# A minibinder against a bacterial MarR family transcriptional regulator

The surface that the binder covered on this MarR family regulator was mostly helical, mixing aromatic and aliphatic side chains with charged ones. The binder was a 66-residue, three-helix miniprotein. All structures and binding effects described here were computed predictions, not measurements.

Target: MLQYDFQNSVGYWIHMTARMYDRVMHQELLPEGITHRQCQVLAWLAHEGELSQVDLADRMNIEPPTLVRILDRMERDGLIERQGCPGDRRRKIIRPLPAAQPVWRKLVECFRRVRERATRNLTAEQRRTLQELLQLVQANLSEDEGSKVPDAAARRPRVSEAALPPSPAPLAAVGPAVAAKDS

Starting binder: MLTDEERIEELHREARDYARRNESKPGGRDIRRALGNIVIFAPAGDPDDARHDLRRAIRLFDERQR

Initially, binder helix 1 met target His47, helix 2 reached from target Asp58 past Trp44 to Arg115, and helix 3 lay along target Gln131 to Ala139. Each mutant was made from the best design so far.

## Helix 2 and its surroundings

With P26R and D30S, predicted binding came out weaker than for the starting design, which was retained. Binder Pro26 had grazed target Glu145, and Asp30 had rested on target Ser142. The mutant could not be placed reliably, leaving the cause unknown.

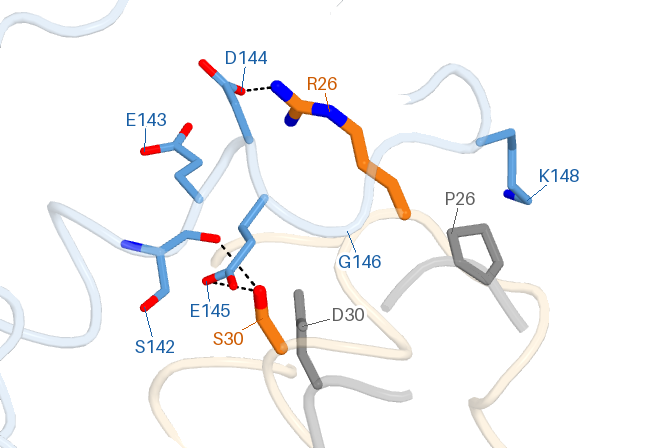
D30S and P26R near target Ser142 and Glu145, with old side chains gray, new ones orange and target residues blue. In every panel, a dashed line is a polar contact in that particular model; a bond that most other predictions lack is treated as absent in the text.

With D30H, P43M and R56F in place, predicted binding rose, and all three were kept. Binder His30 still met target Ser142, and Phe56, like the arginine before it, lay against target Glu132 and Gln135. Position 43 exchanged a backbone hydrogen bond to target Arg112 for packing against Trp104 and Val108. Burying more nonpolar surface may have helped, but the binder also shifted, and no single mutation could be credited.

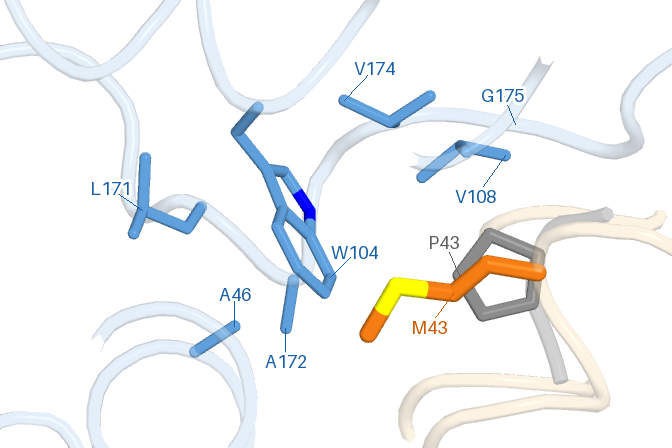
P43M beside target Ala46, Trp104 and Val108.

For A34V and F41S, the prediction was better binding, and both were carried forward. Binder Val34 brushed target Gln138, where alanine had made no lasting contact. Position 41 left target Phe111 for Ala177, while binder Ala57 gained a backbone hydrogen bond to target Gln135. Removing the ring may have let neighboring residues settle.

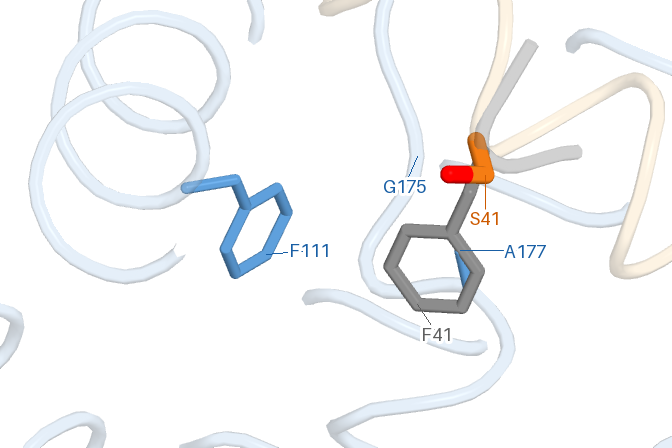
F41S with target Phe111, Gly175 and Ala177.

When R16V and M43A were made, the binder was predicted to bind far worse. Binder Val16 still touched target His47 but lacked arginine's hydrogen bond to that backbone and its contact with Glu48. Position 43, which by then met target Ala46, Ala173 and Val174, reached only Val108 as alanine. Shorter side chains plausibly left both sites underfilled.

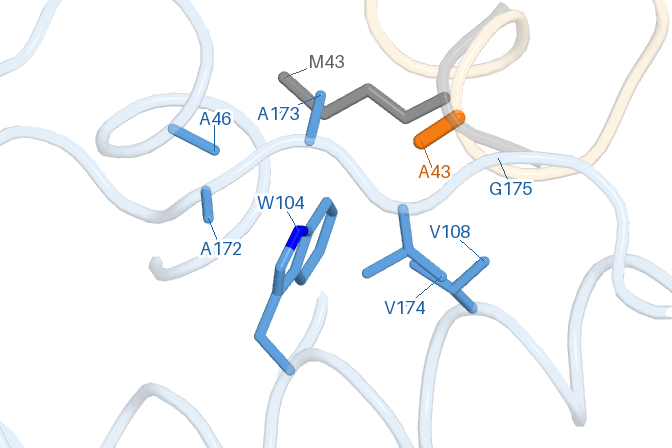
M43A among target Ala46, Val108, Ala173 and Val174.

The predicted effect of S24W, R29Y and D49Q was much weaker binding. Position 24 made no steady contact before or after. Binder Tyr29 touched target Asp58 without arginine's salt bridge, and Gln49 gave up aspartate's bridges to target Arg127 and Arg128. The lost charge pairing offered a reasonable explanation.

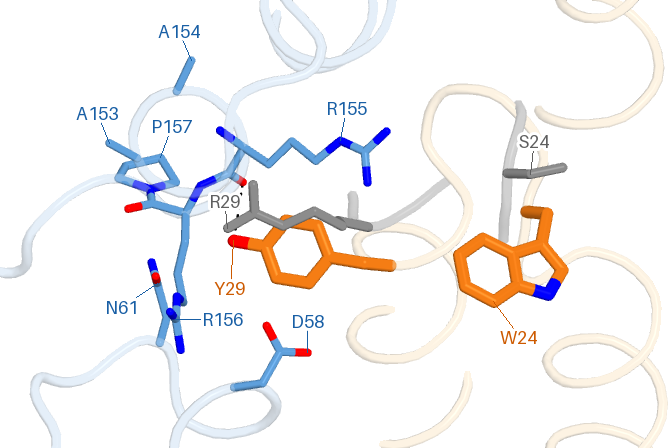
R29Y and S24W with target Asp58, Asn61 and Arg156.

## Helix 3 and the opposing target helix

With H30E and F56A, modelled binding came out far weaker than for the best design so far. Position 30 left target Ser142 and placed a negative charge near Glu145. Binder Phe56 had by then covered target Glu132, Gln135 and Leu136, whereas alanine only skimmed Gln135. Repulsion and lost packing could both have contributed.

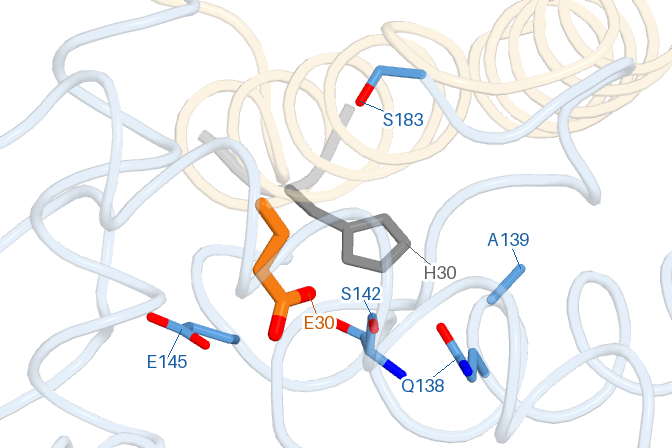
H30E near target Gln138, Ser142 and Glu145.

With I38Y, D49E and D53L in place, predicted binding fell sharply. Binder Tyr38 turned a glancing contact with target Gln135 into a hydrogen bond. However, position 49 switched its salt bridging from target Arg127 and Arg128 to Arg115, and binder Leu53 could not pair with target Arg127. The binder shifted and gave up some packing against target His47, losses that apparently outweighed the gain.

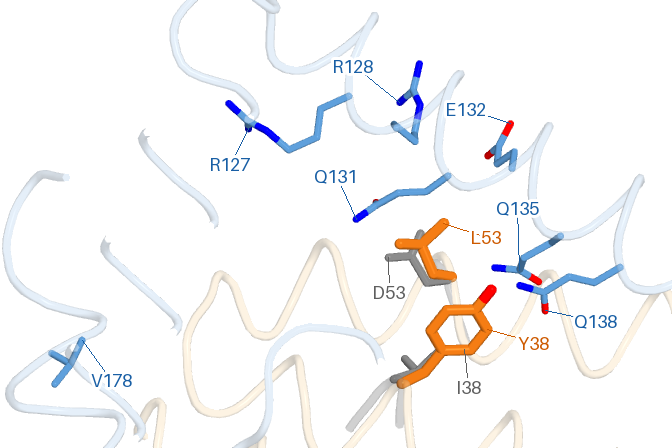
D53L and I38Y facing target Arg127, Gln131 and Gln135.

For R29A, D49N and F56L, the prediction was far worse binding. No trustworthy complex emerged, so the new contacts were unknown. The mutations removed the charges that had paired with target Asp58, Arg127 and Arg128, along with the ring covering target Leu136.

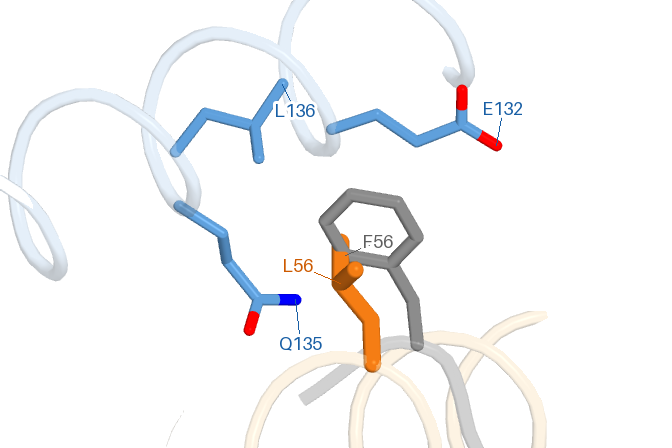
F56L with target Glu132, Gln135 and Leu136.

Once E23Q and F56Y were made, the binder was expected to bind much less well. Loop position 23 had no stable target partner in either form. Binder Tyr56 kept target Glu132 and Gln135 but lost Leu136 as the binder moved, suggesting that the added hydroxyl suited this partly nonpolar site poorly.

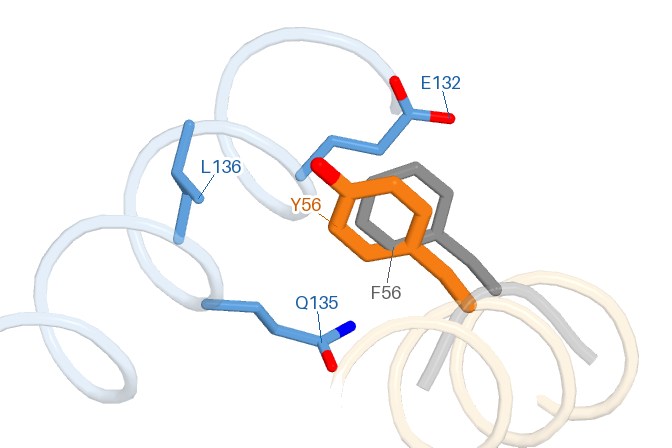
F56Y against target Glu132, Gln135 and Leu136.

## The binder's arginines and the far end of helix 2

The expected effect of R16L, R33M and A44M was a large loss of binding. Binder Arg16 and Arg33 had hydrogen-bonded to the backbones of target His47 and Asp58, respectively, with Arg33 also forming a salt bridge. Nonpolar replacements could supply neither interaction. Binder Ala44 had made a backbone hydrogen bond to target Arg115, but without a dependable model its fate was unclear.

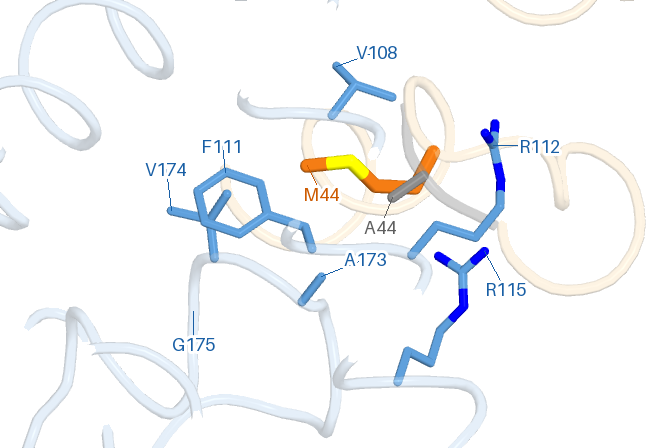
A44M near target Phe111, Arg112 and Arg115.

With R32K and S41F, computed binding came out far weaker than for the best design so far. Binder Lys32, like arginine, held a positive charge beside target Arg59. The restored Phe41 lost serine's contact with target Ala177 and found no steady replacement, while binder Met43 left target Ala46. The ring's bulk may have displaced the binder.

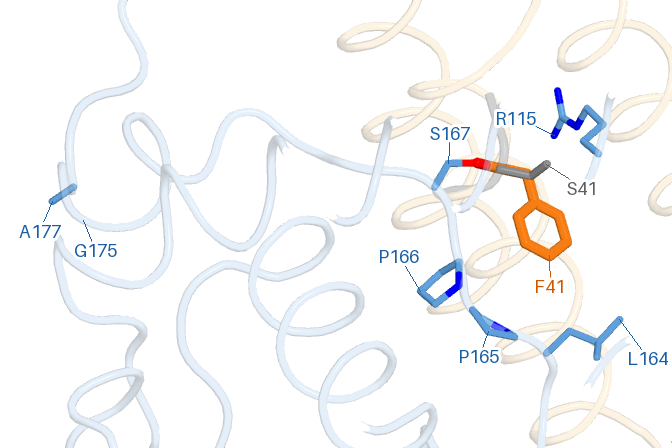
S41F with target Arg115, Gly175 and Ala177.

With S41Y and R64Y in place, predicted binding fell. Position 41 traded target Ala177 for Phe111. Binder Arg64 had packed against target Ala139, hydrogen-bonded to Asn140 and paired with Glu143, whereas tyrosine merely grazed target Glu143 and Arg156. Either lost polar contacts or renewed bulk at 41 could have been responsible.

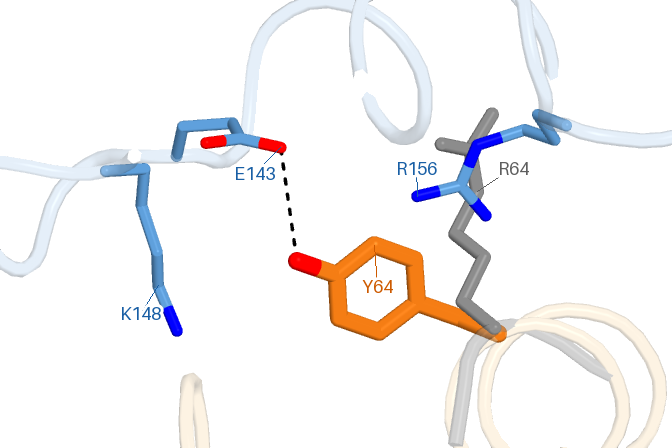
R64Y near target Glu143, Lys148 and Arg156, with the old binder laid onto the new pose.

## Around target His47

For H12R and D53G, the prediction was essentially no difference, and neither was kept. Binder Arg12 preserved histidine's packing against target His47, now hydrogen-bonding to its backbone. Binder Gly53 lost aspartate's salt bridge to target Arg127 and scarcely reached Gln131 and Gln135. The contacts did not explain why these losses cost so little.

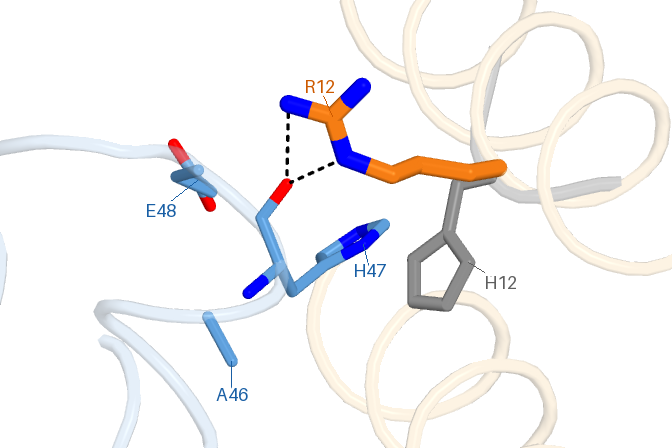
H12R beside target Ala46, His47 and Glu48.

When N37D, I40F and R64L were made, the binder was predicted to bind far worse. Binder Asn37 had lightly touched target Trp44, and Ile40 had nestled against target Ala43, Trp44 and His47. Phenylalanine may have crowded that patch, and leucine lacked the polar groups of binder Arg64, but no reliable structure was available to check either idea.

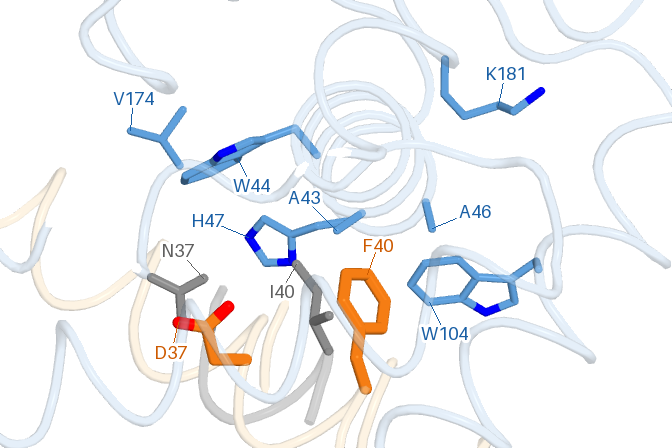
I40F and N37D with target Ala43, Trp44 and His47.

The predicted effect of E9A and V39A was stronger binding, and this mutant became the best design so far. Position 9 made no persistent target contact in either form, while binder Ala39 only brushed target His47, where valine had packed. The binder shifted, perhaps into a better fit, but these contacts alone did not explain the gain.

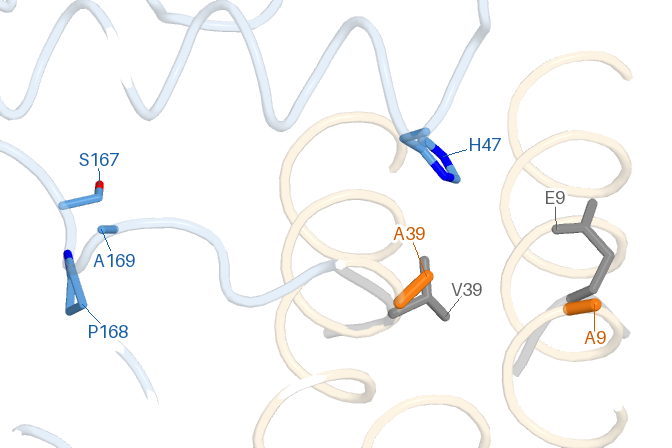
V39A and E9A with target His47, Ser167 and Pro168.

## The patches at target Arg112 and Leu136

With E5V and A44F, predicted binding came out much weaker than for the best design so far. Binder Glu5 had no steady target partner, whereas Ala44 sat against target Arg112. Crowding by the new ring was plausible, although the mutant's placement was too uncertain to show it.

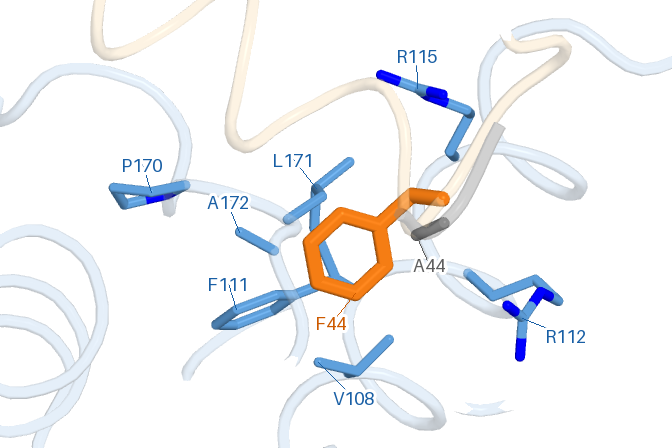
A44F near target Phe111, Arg112 and Arg115, with the mutant laid onto the earlier design's pose.

With F56S and L60E in place, modelled binding fell. Binder Ser56 retained only a faint contact with target Glu132. Binder Glu60 lost target Ala139 and set a charge against nonpolar Leu136, and nearby hydrogen bonds to target Glu132 and Gln135 disappeared. This face of helix 3 appeared to need hydrophobic side chains.

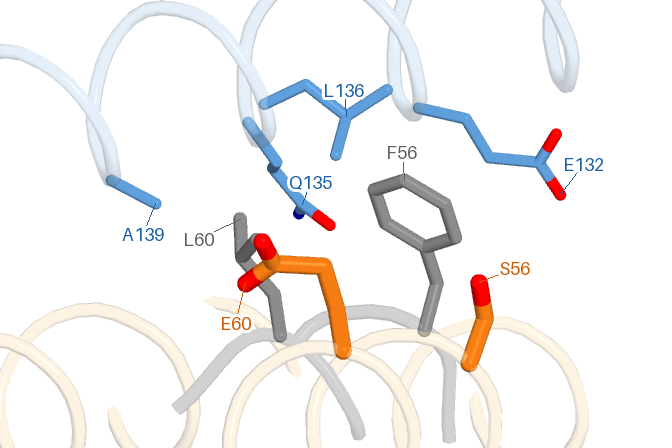
L60E and F56S facing target Glu132, Gln135, Leu136 and Ala139.

For M43K and A44I, the prediction was worse binding. Binder Met43 had by then only loose contacts, while lysine packed against target Val108 and made a backbone hydrogen bond to Arg112. Binder Ile44 extended alanine's contact with target Arg112 to Phe111 and Arg115. These added contacts left the decline unexplained.

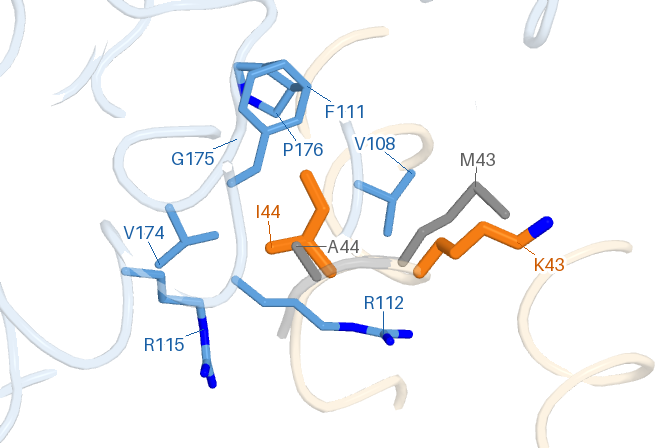
A44I and M43K among target Val108, Phe111, Arg112 and Arg115.

## The whole interface

The best design overall carried E9A, D30H, A34V, V39A, F41S, P43M and R56F. It had a confidently modelled interface and was predicted to bind far better than the starting design.

Final binder: MLTDEERIAELHREARDYARRNESKPGGRHIRRVLGNIAISAMAGDPDDARHDLRFAIRLFDERQR

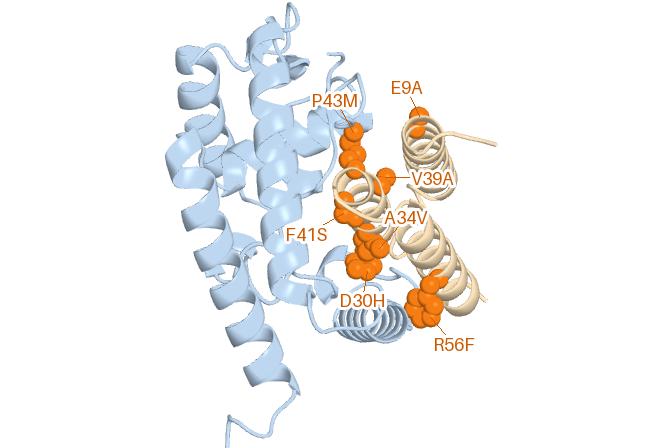
The final complex, with the target pale blue, the binder pale orange and side chains differing from the start as orange spheres.

The predictions favored a hydrophobic face on helix 3, with binder Phe56 and Leu60 covering target Leu136 and its neighbors, and a second patch where binder Ile40 met target Ala43, Trp44 and His47. Polar side chains surrounded these patches: binder His12 and Arg16 hydrogen-bonded to target His47, Arg29 and Arg33 paired with target Asp58, His52 bonded to target Glu132, and Arg64 to target Asn140.

They also favored histidine at binder position 30, methionine at 43, aspartate at 49, and small residues at 39, 41 and 44. They argued against replacing Phe56, even with tyrosine, placing rings at 41, enlarging Ala44, or removing the charges at 16, 29, 33 and 64. Because mutations always came in groups, each preference for a single position remained an inference.